Q: The target is a cysteine-rich CPCC domain-containing protein from Bacillota: MNSKVRCPVCGTEFKGGSFDDCPYCDWTYEFDDYTGMENDTDGVNPISLNQAKKLFSEGKNIWGDPLPPRK

The starting antibody Fv, with its heavy chain (HC) and light chain (LC) each numbered sequentially, is: VH: QVQLVQSGAEVKKPGASVKVSCKASGYAHVPKVLHWVRQAPGQGLEYMGWINTYYGRTNYAQKFQGRVTMTRDTSISTVYMEVRRLRSDDTAVYYCATLGSGDDVWGQGTLVTVSS VL: DIVMTQSPSSLSASVGDRVTITCRASQNIHNDLHWYQHEPGKAPKLLIYAVDDLAGGVTSRFSGSGSGTDFTLTISTLQPEDFATYYCLQNYNNLFTFGGGTKVDIK

Computed backbone of the complex, before any changes:
């Protein structure tokens, strides 16, 4: 039985696990819990979690591109 | 259209080092992580490690800790994998790849031959 | 590192046979298990992603199942083009490990 993970940036649930890209904002899943690591740039993504959340609040994915339509 | 292009075959003596390059082309964004995998003659696939192409964080499989160094030059969309203190059992084809999200891209492979 | 034990290491089968290959992980890896087909001289090809998701362009003769520590790749009706070595790959918790491989020979 496969389970879903939740993107820490946008909250989108998707089937996958470690190193899977969120289909909405393109964040690569790494952890369920980023407590104390929200500004770390030492992960698998090109920016920190807080940087990604700021872009998301502006309607953008982690690259600064407009978010795709929700399905 | 996207591809990973690796440097050419190498012949090395035991004790030397080898540095293989992998260039990502055709991507809108340089892949976040690139992986290295090798296959020695008559052997199975062996995972070596990964590098974050933006910040340079690495994670090496335990067998390769201390002998492998991965680096990147994001300005030219290229990563490098170096194996030091080569032995004859390091003879293998070395691949770089994107892994994850169900959509793999693999480099063409680089044969490294370590002749004693 | 997580150890993947793949069995059998080799098998011979006839065209039309149902083939089953297994991988066992040394710890729970949830759904972080993938299957690859590898022909000599070519790069590995992803067949099944995340236990049971068929990769793009892959024939539905291939299917995957399992959970936790025990996983299975099934080829429902073996074809001549399925002669290859098959590998499982796990990537739970940023650790990547291939199984030892299963060579499938066509009789």

A: All structures and outcomes here come from computation, not experiment.

Q: HC Val30 grazes target Trp63, HC Tyr55 lies against target Thr41 and Pro46, hydrogen-bonding to the latter's backbone, and LC Asn31 skims target Asn2 and Ser3. Would HC V30M/Y55S with LC N31I be an upgrade?

A: Yes, a predicted upgrade, and it becomes the reference. Met30 and Ser55 touch only lightly, while Ile31 settles against target Ser3, Lys15 and Gly16. That added packing may help, though no change is tested alone.

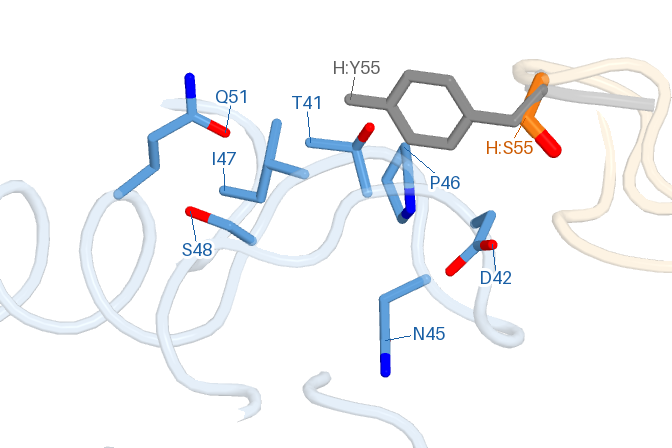
HC Y55S near target Thr41, Asp42 and Pro46, with the old side chain gray, the new one orange and target residues blue. These views use one predicted model apiece and draw its polar contacts as dashes; the text goes by what most predictions agree on, which may be fewer bonds.

Q: HC Lys32 forms salt bridges with target Asp21 and Asp26 and hydrogen-bonds to Thr28. Both it and HC Tyr54 contact target Pro46 and Trp63, while LC Asn93 brushes target Ser18. True or false: HC K32D/Y54F with LC N93V weakens binding.

A: True, it is predicted to be far weaker. The model cannot place this mutant reliably. Putting aspartate beside target aspartates is a plausible cause, but the other changes could contribute.

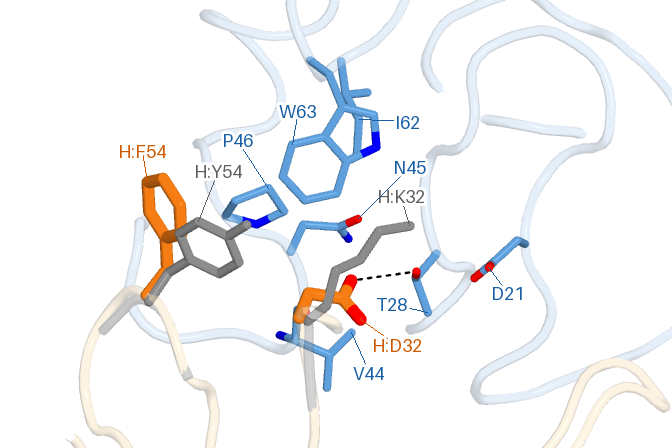
HC K32D/Y54F near target Asp21, Pro46 and Trp63.

Q: LC His30 has no stable contact with the target. What is expected of LC H30R?

A: Likely improved binding, so this is the new reference. Arg30 hydrogen-bonds to the backbone of target Asn2 and Gly16, and LC Asn94 gains a bond to target Ser18. Arginine's length probably lets it reach carbonyls that histidine cannot.

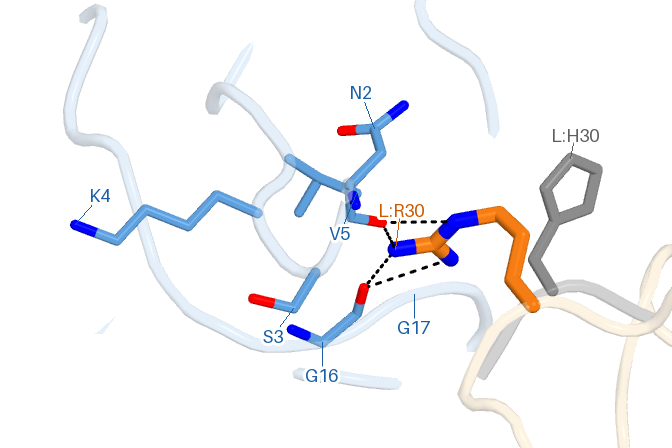
LC H30R near target Asn2 and Gly16.

Q: HC Gly100 skims target Phe19 and Asp20, LC Asp32 skims target Gly16 to Ser18, and LC Asn94 bonds to target Ser18 and touches Phe19. Does HC G100K with LC D32N/N94E sacrifice binding strength?

A: Yes, predicted strength drops. Lys100 pairs with target Asp21 and Asn32 bonds to the target's Gly16 backbone, but Glu94 sits near the like-charged target Glu30. HC Val33 and Trp50 also leave target Val44, and HC Lys32 loses its Asp26 salt bridge, which may outweigh the gains.

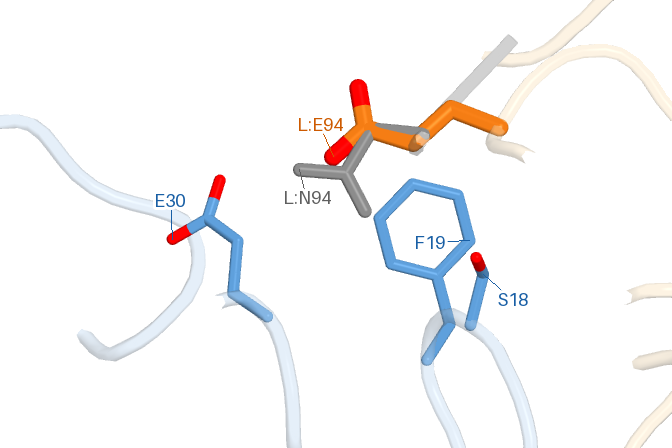
LC N94E near target Ser18, Phe19 and Glu30.

Q: HC Ser101 hydrogen-bonds to target Asp20 through its own backbone, and also to the backbone of target Asp21. Would HC S101I with the same LC D32N/N94E be an upgrade?

A: No, a predicted downgrade. Ile101 keeps the Asp20 bond but gives up the one to Asp21. The same Val44 and Asp26 contacts disappear again, which casts suspicion on the shared LC pair.

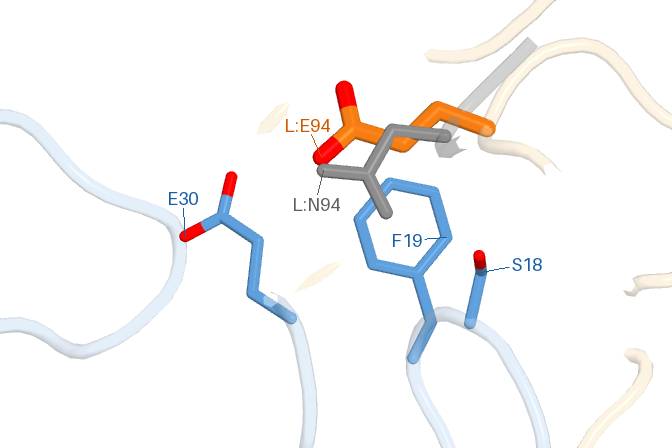
LC N94E beside target Phe19 and Glu30.

Q: Take those two HC positions beside target Asp20, plus LC Asn93 at the edge of target Ser18. True or false: HC G100K/S101I with LC N93D weakens binding.

A: True, and by a large predicted margin. Lys100 pairs with target Asp21, Ile101 rests on Asp20, and the Asp93 backbone bonds to Ser18. However, LC Arg30 loses its bonds and HC Asn52 releases target Asn45, so the cost may lie away from the changed sites.

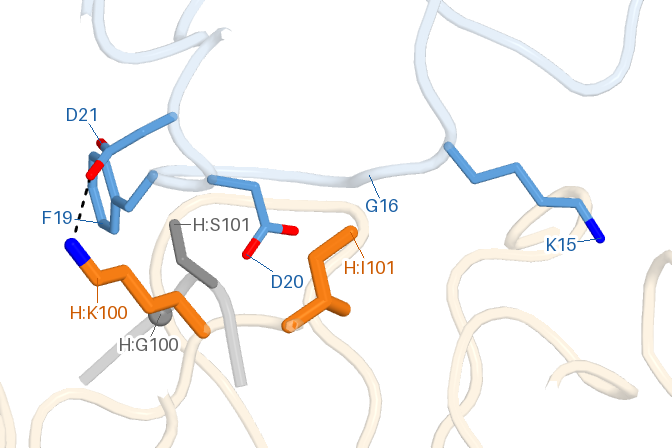
HC G100K/S101I near target Phe19, Asp20 and Asp21.

Q: LC Arg30 holds the backbone of target Asn2 and Gly16. What is expected of LC R30W?

A: Likely severely impaired binding. Trp30, like the original histidine, finds no lasting contact, and HC Asn52 loses its bond to target Asn45. The site seems to suit a flexible hydrogen-bond donor better than a ring.

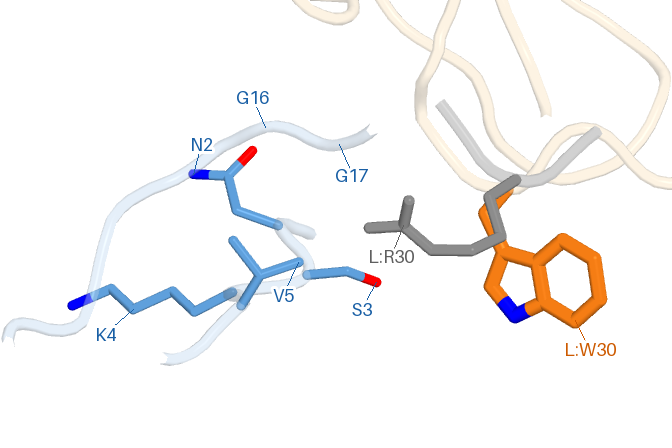
LC R30W near target Asn2 and Gly16.

Q: HC Lys32 bridges target Asp21 and Asp26, HC Gly100 skims target Asp20, and LC Asn94 bonds to target Ser18. Does HC K32P/G100K with LC N94E sacrifice strength?

A: No, predicted strength is about preserved, and the reference stays. Pro32 keeps contact with target Pro46 and Trp63, while Glu94 only brushes Phe19. Lys100 takes over the Asp21 salt bridge, perhaps compensating for the lost lysine.

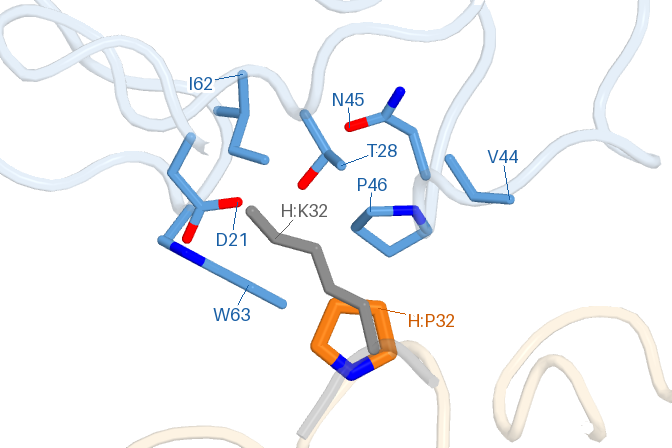
HC K32P near target Asp21, Pro46 and Trp63.

Q: LC Asp32 only skims target Gly16 to Ser18. Would LC D32N alone be an upgrade?

A: No, a predicted downgrade. Asn32 just grazes target Gly17, and LC Arg30 loses its backbone bonds. The aspartate may help position that nearby arginine.

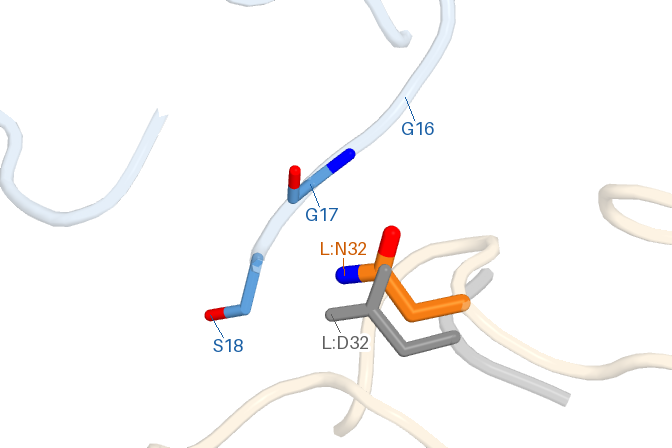
LC D32N near target Gly16, Gly17 and Ser18.

Q: HC Ser101 bonds to target Asp20 and Asp21. True or false: HC S101I alone weakens binding.

A: True, it is predicted to be much weaker. Ile101 leans on Asp20 with neither bond, and LC Arg30 releases target Asn2. In this setting, nonpolar contact seems a poor trade for hydrogen bonds.

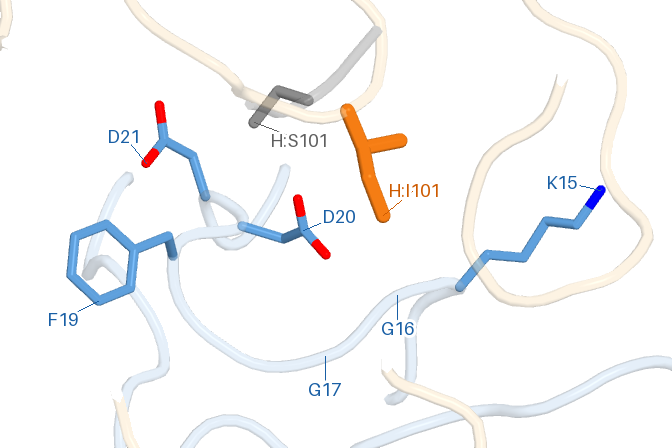
HC S101I near target Phe19, Asp20 and Asp21.

Q: HC Asn52 bonds to the backbone of target Gly43 and Asn45, HC Lys32 holds target Asp21 and Asp26, and LC Asn94 holds target Ser18. What is expected of HC K32P/N52A with LC N94E?

A: Likely improved binding, and this mutant becomes the reference. Pro32 rests on target Trp63, Ala52 on Val44, and Glu94 on Phe19 and Glu30 despite the like charge. HC Ser55 gains a bond to the target's Gly43 backbone. Smaller side chains may let the HC loops fit more closely, though the credit cannot be divided.

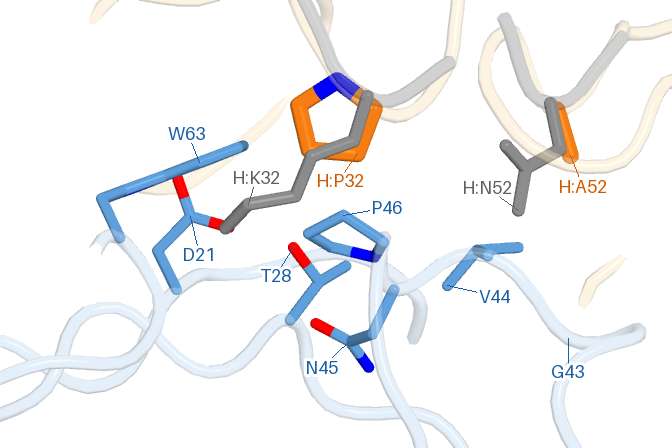
HC K32P/N52A near target Gly43, Val44 and Trp63.

Q: Now HC Gly100 skims target Asp20, HC Ser101 bonds to Asp20 and Asp21, and the LC Asn93 backbone bonds to target Ser18. Does HC G100K/S101I with LC N93D sacrifice strength here?

A: No, predicted strength is roughly preserved, and the reference stays. Lys100 pairs with target Asp21, perhaps offsetting LC Tyr49's lost hold on target Lys15 and Asp20. With HC Lys32 gone, the new lysine may have less competition for Asp21.

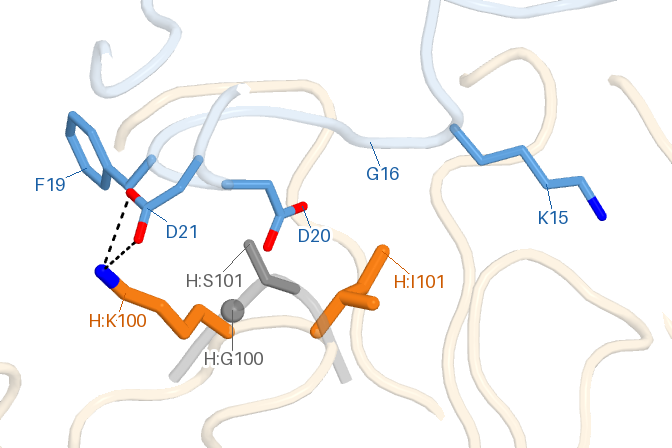
HC G100K/S101I near target Lys15, Asp20 and Asp21.

Q: HC Ser55 contacts target Asp42 and Gly43, LC Tyr49 bonds to target Lys15 and Asp20, and LC Asp53 pairs with Lys15. Would HC S55T with LC Y49D/D53I be an upgrade?

A: No, more of a wash in the predictions, so it is not kept. Thr55 behaves like serine. Asp49 takes over the Lys15 salt bridge while Ile53 hardly touches, so the charge pairing seems simply to move.

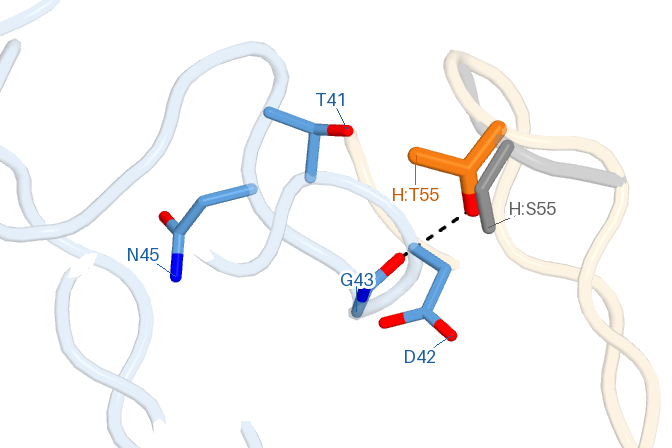
HC S55T near target Asp42 and Gly43.

Q: HC Tyr54 lies against target Pro46 and Trp63, the LC Tyr92 backbone bonds to target Ser18, and LC Phe96 contacts Ser18 and Phe19. True or false: HC Y54P with LC Y92W/F96W weakens binding.

A: True, the predicted loss is large. Pro54 touches target Val44 to Pro46, but both it and HC Pro32 are off Trp63. Trp96 bonds to target Ser18, while Trp92 only grazes it. Uncovering Trp63 may be costly, though the added LC bulk could matter too.

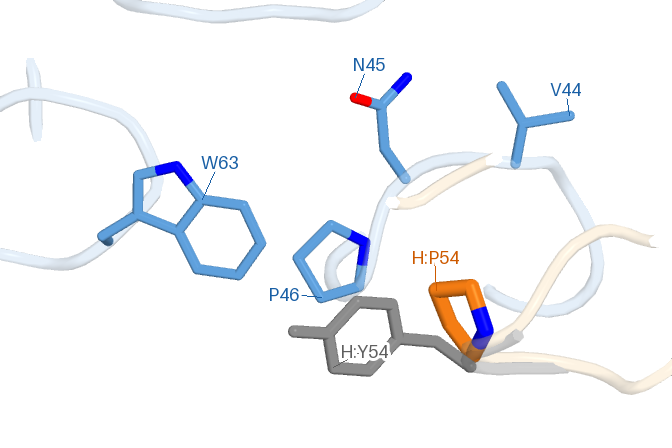
HC Y54P near target Val44, Pro46 and Trp63.

Q: HC Pro32 touches target Trp63, HC Ser101 bonds to target Asp20 and Asp21, and LC Asp32 skims target Gly16 and Gly17. What is expected of HC P32K/S101I with LC D32N?

A: Likely comparable binding, leaving the reference in place. Lys32 regains its salt bridges, Ile101 keeps the Asp20 bond, and Asn32 bonds to the Gly16 backbone. LC Arg30 and Tyr49 lose hydrogen bonds, so gains and losses may cancel.

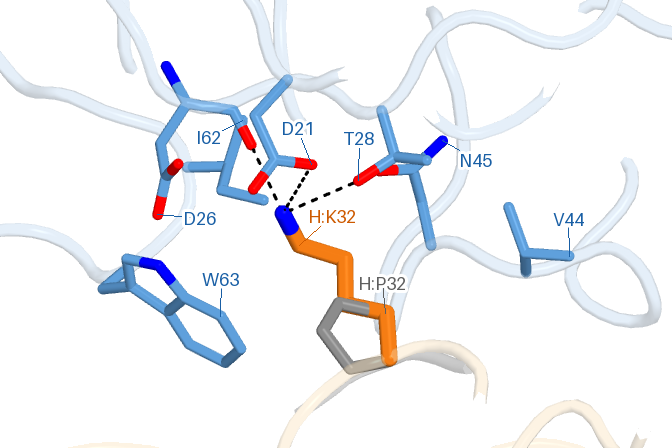
HC P32K near target Asp21, Asp26, Thr28 and Trp63.

Q: HC Pro32 sits against target Trp63. Does HC P32W sacrifice strength?

A: Yes, predicted strength falls sharply. Trp32 contacts Trp63 and bonds to target Thr28, but HC Tyr54 loses Trp63. The bulky ring probably crowds out that tyrosine.

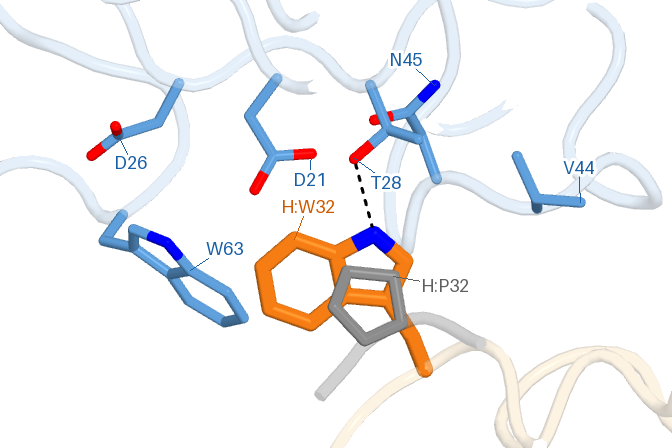
HC P32W near target Thr28 and Trp63.

Q: HC Ser101 still bonds to target Asp20 and Asp21. Would HC S101I alone be an upgrade on this reference?

A: No, a predicted wash, and it is not kept. Ile101 rests on Asp20 and this time retains the backbone bond to it. That may soften the penalty, but the bond also survived in earlier weaker mutants, so contacts do not fully explain the difference.

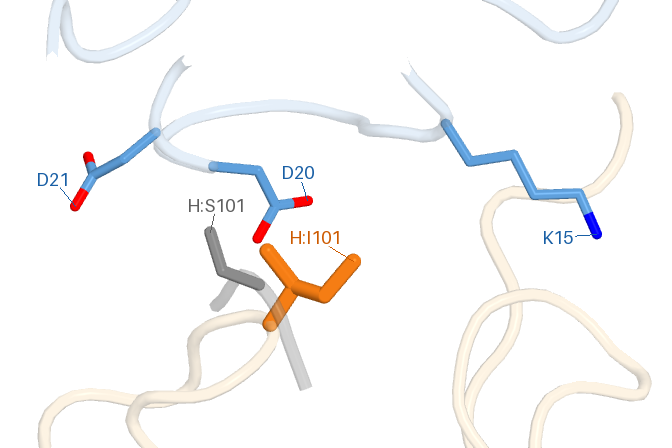
HC S101I near target Lys15, Asp20 and Asp21.

Q: Which design is best overall?

A: The one carrying HC V30M/K32P/N52A/Y55S and LC H30R/N31I/N94E. It has a confidently modelled interface and is predicted to bind far better than the start: VH: QVQLVQSGAEVKKPGASVKVSCKASGYAHMPPVLHWVRQAPGQGLEYMGWIATYSGRTNYAQKFQGRVTMTRDTSISTVYMEVRRLRSDDTAVYYCATLGSGDDVWGQGTLVTVSS VL: DIVMTQSPSSLSASVGDRVTITCRASQNIRIDLHWYQHEPGKAPKLLIYAVDDLAGGVTSRFSGSGSGTDFTLTISTLQPEDFATYYCLQNYNELFTFGGGTKVDIK

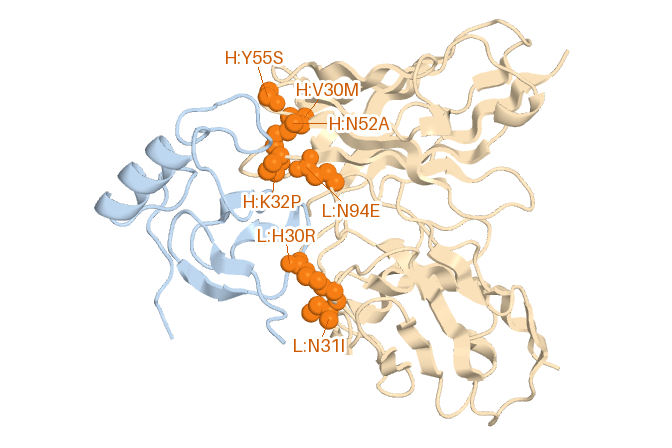
The final complex, with the target pale blue, the binder pale orange and side chains that differ from the start as orange spheres.

Q: What does this target want from a binder?

A: The predictions favor nonpolar cover for its hydrophobic residues. HC Val33, His35 and Trp50 and LC Phe96 surround target Phe19, HC Val33, Trp50 and a small Ala52 meet Val44, and HC His29, Pro32 and Tyr54 cover Trp63.

They also favor polar partners along target Lys15 to Asp21: LC Asp52 and Asp53 for Lys15, LC Arg30 for the Gly16 backbone, LC residues 91 to 93 for Ser18, and LC Tyr49 and HC Ser101 for Asp20 and Asp21. LC Ile31 adds packing at Lys15, and serine or threonine at HC 55 reaches the Gly43 backbone.

The predictions argue against tryptophan at LC 30 or HC 32 and against neutralizing LC Asp32. Aspartate at HC 32 and proline at HC 54 are suspect, though seen only alongside other changes. Isoleucine at HC 101 is neutral at best, and a new salt bridge seems to offer little when established contacts are lost.